# Mutating an antibody Fv against a molybdopterin synthase sulfur carrier subunit

The most distinctive residue at this site was a proline, the second of an adjacent pair leading into a glycine-rich tail. The target was the molybdopterin synthase sulfur carrier subunit from Chloroflexota. All structures and binding outcomes here came from computation, not experiment.

Target: MKVTVKTFAALRDIIGSANVEIDVSSDATVREVLIAVNEIYPKMDKIASQIMIAVNMEYVDLDHAVHQNDEVALIPPVSGGSK

Starting Fv: VH: QVQLVQSGAEVKKPGSSVKVSCKASGGSISNYDIGWVRQAPGQGLEWVGSVNTDIGLANYARKFQGRVTITADKSSNIAYMELTSLRFEDTAVYYCARYDYYEDEDDPLLPYYFMGVWGQGTTVTVSS VL: QSALTQPPSASGSPGQSVTISCTGTYNDVRSFDSVSWYQQHAGKVPKLMIFEVSKRPSGVPDRFSGSKSGNTASLTVSGLQAEDEADYYCSSEGSGPEREVFGGGTKLTVL

Here is the predicted structure of the unmutated complex.
């Protein structure tokens, strides 16, 4: 299934896009989405502990189930500063 | 530089509510998360929760889930923490802090985040 | 368990080095990669001394250093001075949706 990962601020600069689509298994959790993102963008692993994760605009933990066309937002604690 | 100024001390009865304000001056709360940390007398620091000021999403430590609401009003440059159903153990100094950002010297695309600017604290005393 | 464990106290004589540990009780999936240390003198607000395991904010002396091995972070205060007597707290990301968790604090006494 496909989920959209939405990025902000410095995360947008690391990934080079405001949105990226990620293919995950049909029973995936947020954990599997982050693993897939880290495989494509290894720098994300260095800052993953500092970001909050939202699914459809609700903060969630790593065990939260994801569904087809869910929006997974990676939200840093400072969103206005680039770099 | 930016300063966080909190509302004054409060004395409350058990079962009541308190709302603490945190006003920024010399800088903005927009684009910055505001966190809340408390310290009971003779005890350590305890993270209460935080709010993303741009989108209004808040997260809370499990201990406070259901009793705390953290909000921000960007137009007034004030963040708030409201704690309900107060108990004697809620007696503490409550701090607000603004998250800040530092870029890595070797890789300017790698941000580092921390609670850099702290308010002076607000003493909340829960007493019958 | 998402709590961070610190020894309740540490001590050293002037000029010595003291190391304070901070251990995550780890069975969650978030890494222990973003550790901060705060100094708090009695009656004062906390002050950030170290962030991102080992980085010092401007104005913090280089005798304060941080490191990590596995799930244990360490704050080392070298050249111990009387004004280093304070409470020290580590923090890191919590499990679940929590952004932060603090250690229980270490009271550093300068003998």

Antibody residues are marked HC (heavy chain) or LC (light chain) and numbered sequentially, not by Kabat; unmarked residues are the target's. The parent means the best design so far.

## Round 1: HC Y101K and HC L110F

In CDR-H3, HC Y101 lay against V78, and HC L110 against the helical K43 and K46. Replacing both was expected to hurt badly. No reliable pose emerged; lost aromatic packing or crowding at the helix could have been responsible.

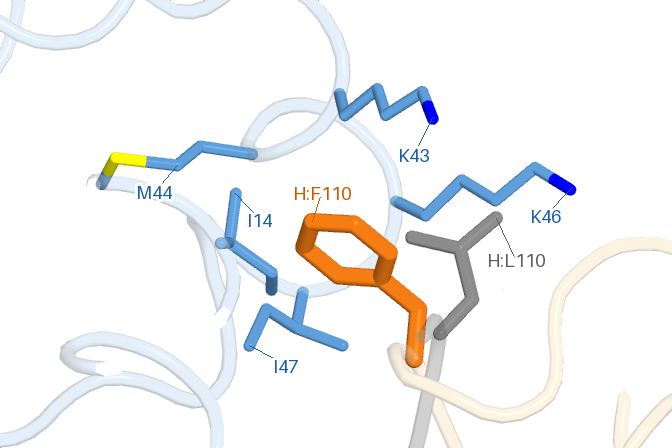
HC L110F near K43, K46 and I47, with the old side chain gray, the new orange and the target blue. Each close-up shows one of several predicted models, with close polar atoms joined by dashes; a bond that most other predictions lack is treated as absent in the text.

## Round 2: HC D107Y and LC R99L

HC D107 formed a salt bridge with K43, while LC R99 hydrogen-bonded to the Q50 backbone and contacted M52 and P77. The pair gave a large predicted loss. The pose became uncertain, and neither new side chain could have reproduced the old polar interactions.

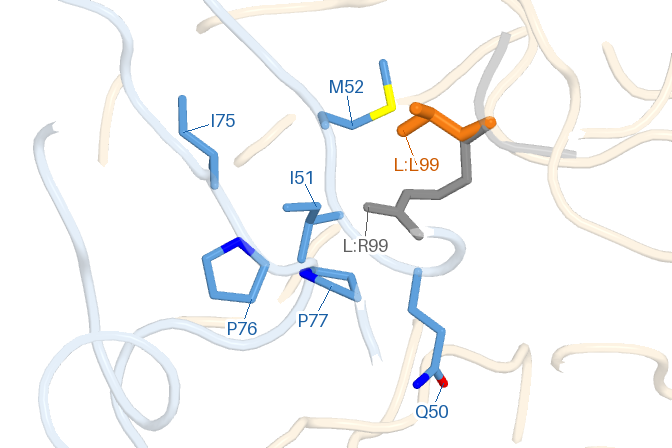
LC R99L near Q50, M52 and P77, overlaid on the parent's pose.

## Round 3: HC N52L

HC N52, in CDR-H2, only grazed Y59, I75 and P76. Leucine was predicted to destabilize the complex severely, leaving no dependable pose. Such light contacts did not explain it, though the amide may have supported the loop.

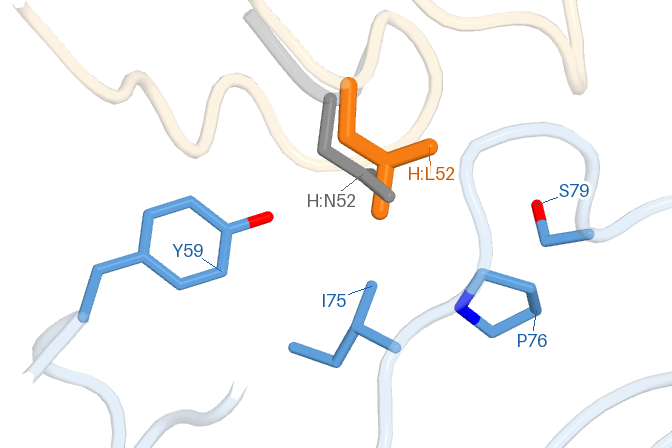
HC N52L near Y59, I75 and P76, overlaid on the parent's pose.

## Round 4: LC G96D

LC G96, in CDR-L3, brushed D61. With aspartate, the modelled interaction got much weaker and the pose unreliable. Charge repulsion or lost backbone freedom were plausible causes.

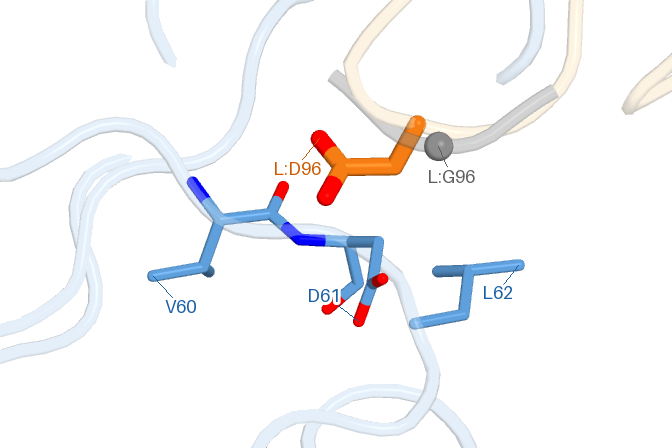
LC G96D near D61 and L62, overlaid on the parent's pose.

## Round 5: HC L110V and HC Y113L

HC L110 rested on K43 and K46; HC Y113 covered Q50 and P76 through V78, with a backbone hydrogen bond to Q50. This variant was expected to be a far weaker binder. It had no settled pose, perhaps because smaller side chains covered less surface.

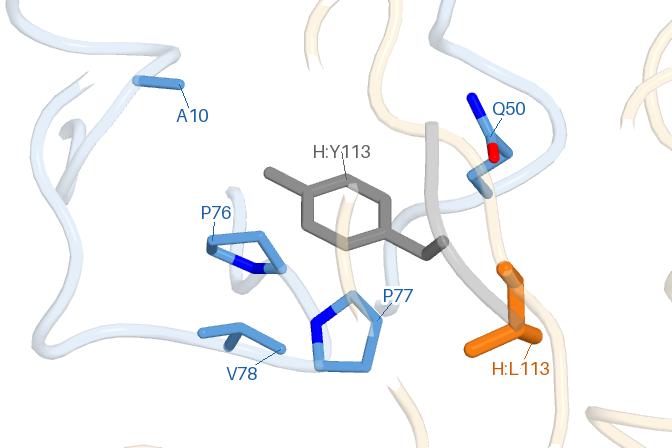
HC Y113L near Q50, P77 and V78, overlaid on the parent's pose.

## Round 6: HC D33Y

HC D33, in CDR-H1, sat against P77 and shared a backbone hydrogen bond with it. A large predicted loss followed. Without a trustworthy pose the cause stayed unclear, though tyrosine may have fitted poorly among these particular neighbours.

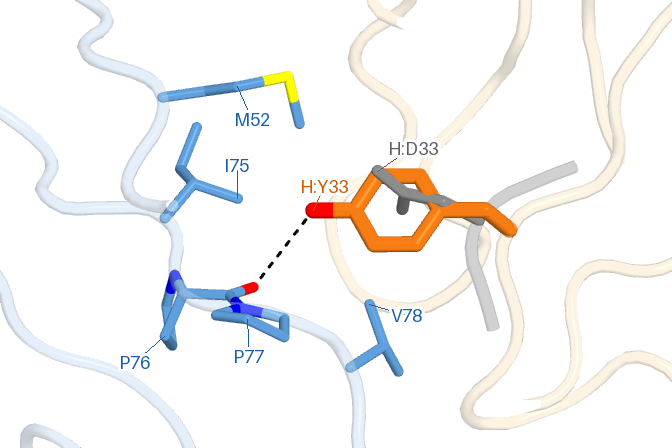
HC D33Y near M52, I75 and P77.

## Round 7: HC L109M and HC Y112L

HC L109 lightly touched A10, D13, I14 and K43, and HC Y112 skimmed Q50. The mutations were predicted to destabilize the complex greatly. The pose was unresolved; with so little contact at stake, altered CDR-H3 shape was a possible cause.

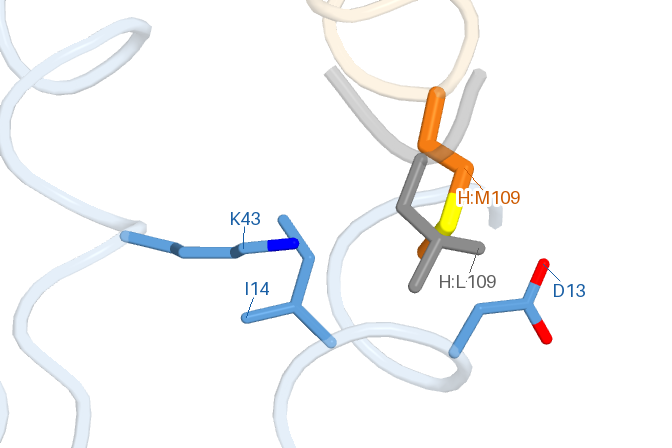
HC L109M near D13, I14 and K43.

## Round 8: HC D100Y and LC S31V

HC D100 had marginal contact with V78, as did LC S31 with S49. The modelled interaction weakened sharply. No convincing pose remained, and the old contacts offered no explanation.

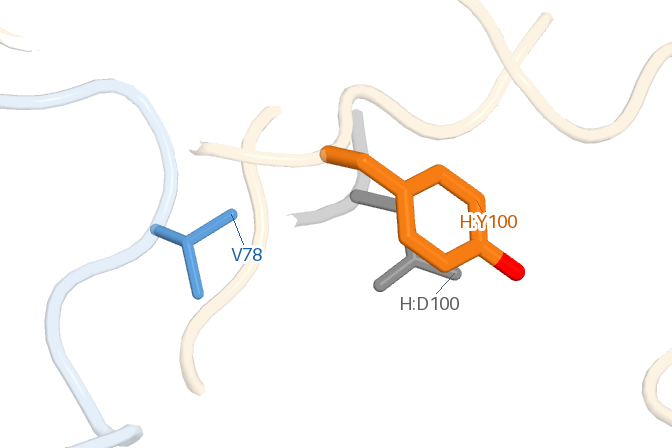
HC D100Y near V78, overlaid on the parent's pose.

## Round 9: HC P108Q and HC L109F

HC P108 made no lasting target contact, and HC L109 skirted A10, D13, I14 and K43. Changing both was expected to hurt considerably. The pose was doubtful; removing proline may have loosened the loop, or phenylalanine may have crowded it.

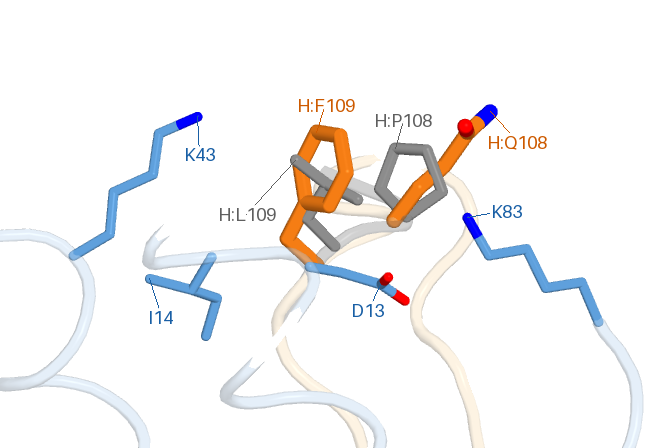
HC P108Q and HC L109F with D13, I14, K43 and K83.

## Round 10: HC L57V and LC E93Y

HC L57 leaned on M57 and Y59, and LC E93 on S49. The result was a large predicted loss, with no credible pose. Valine may have been too short, or tyrosine too bulky.

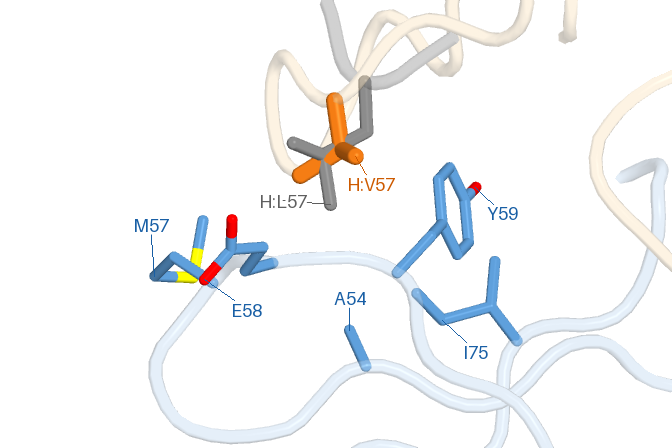
HC L57V near M57, Y59 and I75.

## Round 11: HC N31G

HC N31 was hydrogen-bonded to S79, backbone to backbone. Glycine was expected to help, and this variant replaced the starting design as parent. HC G31 kept that bond and also paired with the G80 backbone. Its flexibility probably let CDR-H1 follow the tail more closely.

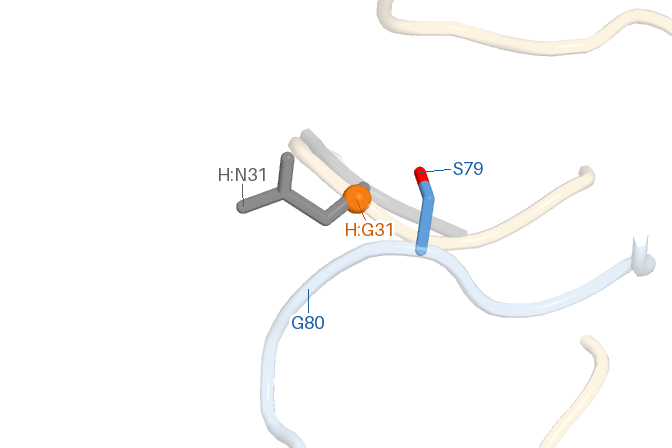
HC N31G near S79 and G80.

## Round 12: LC S31N and LC E93L

LC S31 grazed S49, and LC E93 rested against it. Together, the mutations were predicted to stabilize the complex, and both were carried forward.

LC N31 still only brushed S49, while LC L93 packed against Q50. HC N52 gained a hydrogen bond to S79 as HC D54 lost its own, and LC R99 reached the I75 backbone. Contacts from HC N59 to M52 and LC V29 to L34 disappeared. Leucine may have suited the uncharged Q50 better than glutamate, but neither mutation was tested alone.

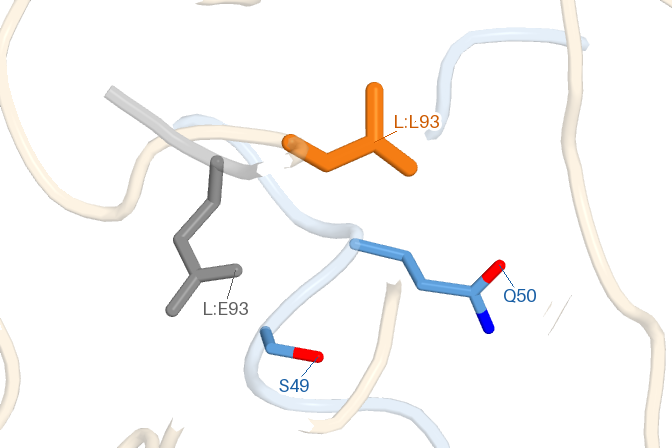
LC E93L near S49 and Q50.

## Round 13: LC S95W

LC S95 made faint contact with I53 and L62. Tryptophan left predicted binding about the same, so the parent stayed. LC W95 hydrogen-bonded to the A48 backbone and packed against A48, S49, I51, I53 and L62, while HC N59 regained M52. The cost of accommodating the ring may have offset these contacts.

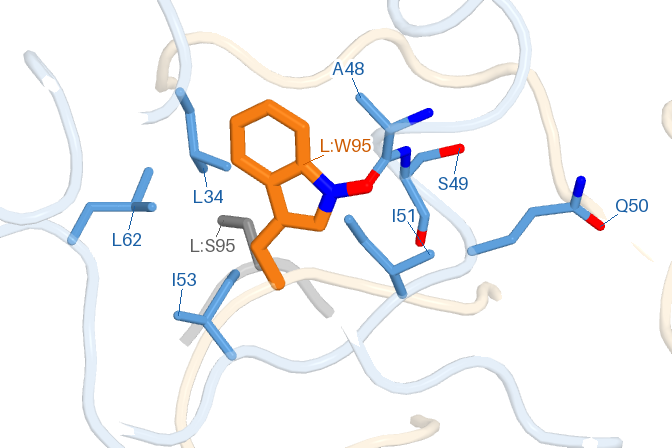
LC S95W near A48, I51, I53 and L62.

## Round 14: HC Y113H and LC R30Q

HC Y113 spanned Q50 and P76 through V78; LC R30 contacted A48 and S49 and hydrogen-bonded to the I51 backbone. This variant was expected to be a much weaker binder. Its pose was unreliable. As in round 5, losing the tyrosine was a suspect, although glutamine's shorter reach could also have mattered.

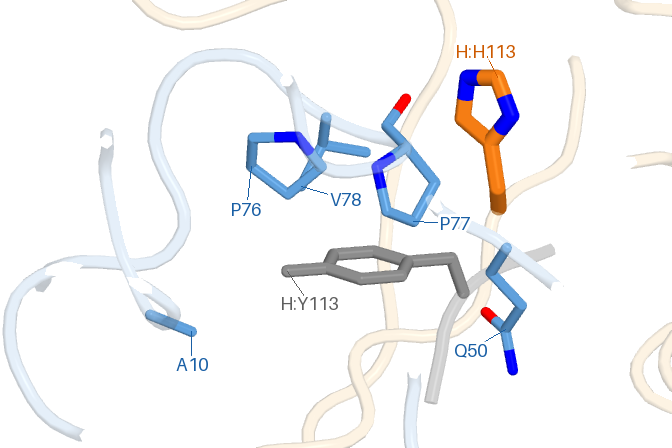
HC Y113H near Q50, P76, P77 and V78.

## Round 15: HC D33F and LC R99F

HC D33 held P77; LC R99 contacted M52 and P77 and hydrogen-bonded to the Q50 and I75 backbones. The modelled interaction was essentially unchanged, and the parent was retained.

HC F33 kept the backbone bond and packed on M52 and I75 through P77, while LC F99 lay against Q50 through M52 and P77. HC N59 regained M52, but HC N52 lost its S79 bond and HC I55 left F8 and I75. New packing apparently balanced the losses. Bulk alone therefore seemed a poor explanation for round 6, where the hydroxyl or the different surroundings may have mattered.

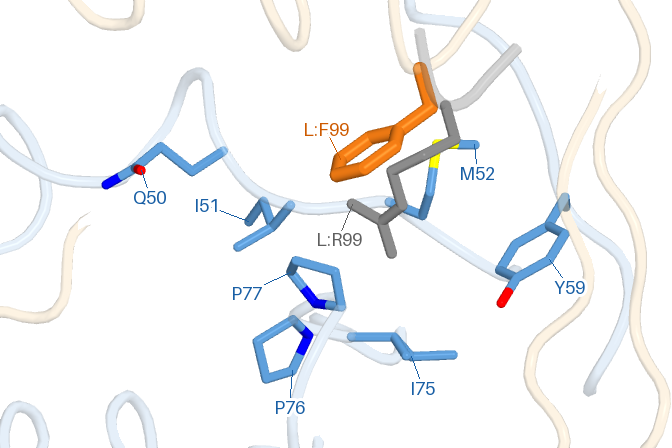
LC R99F near Q50, M52 and P77.

## Round 16: HC D54E and HC P111K

HC D54 now only skimmed S79 and G80, while HC P111 touched A10 and made a backbone hydrogen bond to Q50. The pair brought a predicted gain and was kept.

HC E54 packed against S79, and HC K111 retained the Q50 bond but lost A10. HC D100 gained a salt bridge with K83, and HC L109 settled against D13. Glutamate's reach or a CDR-H3 relaxed by losing proline could have been responsible.

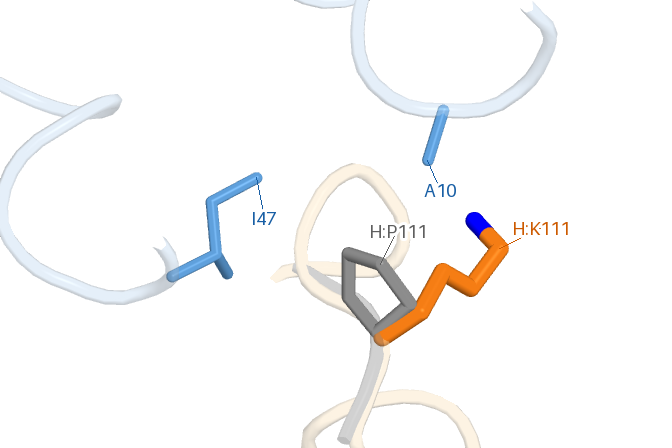
HC P111K near A10 and I47.

## The best design

The round 16 design, carrying HC N31G, HC D54E, HC P111K, LC S31N and LC E93L, had a confidently modelled interface and was expected to be a far stronger binder than the start.

Final Fv: VH: QVQLVQSGAEVKKPGSSVKVSCKASGGSISGYDIGWVRQAPGQGLEWVGSVNTEIGLANYARKFQGRVTITADKSSNIAYMELTSLRFEDTAVYYCARYDYYEDEDDPLLKYYFMGVWGQGTTVTVSS VL: QSALTQPPSASGSPGQSVTISCTGTYNDVRNFDSVSWYQQHAGKVPKLMIFEVSKRPSGVPDRFSGSKSGNTASLTVSGLQAEDEADYYCSSLGSGPEREVFGGGTKLTVL

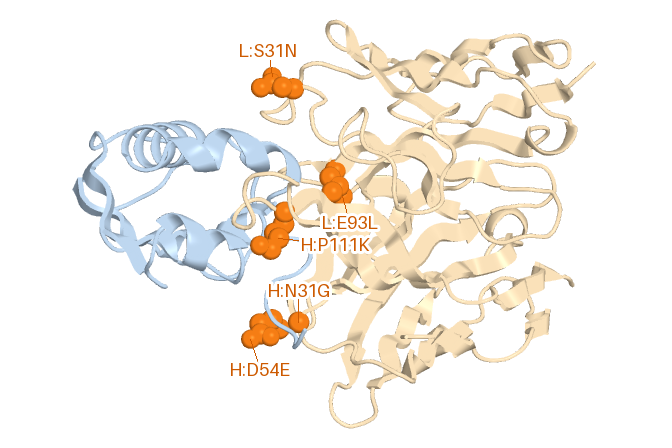
The final complex, with the target pale blue, the binder pale orange and mutated side chains as orange spheres.

## What this target wants

The predictions favored an interface centred on P77, V78 and Q50, covered by HC Y32, HC Y99, HC Y101 and HC Y113, with LC L93 against Q50 and LC R99 bonding to exposed backbone. The tail suited backbone pairing with CDR-H1, helped by glycine at HC 31, and a small polar side chain at HC 52.

Around that centre, the best model placed the acidic HC D107 and HC D100 opposite K43 and K83, HC L109 and HC L110 along the K43 side chain, and the aliphatic HC I55 and HC L57 against M57.

The predictions argued against HC N52L, HC D33Y and LC G96D individually. Replacing HC L109, HC L110 or HC Y113 also looked risky, though only paired mutations tested them. Extra aromatic packing, at LC 95 or at HC 33 with LC 99, added contacts without a predicted gain.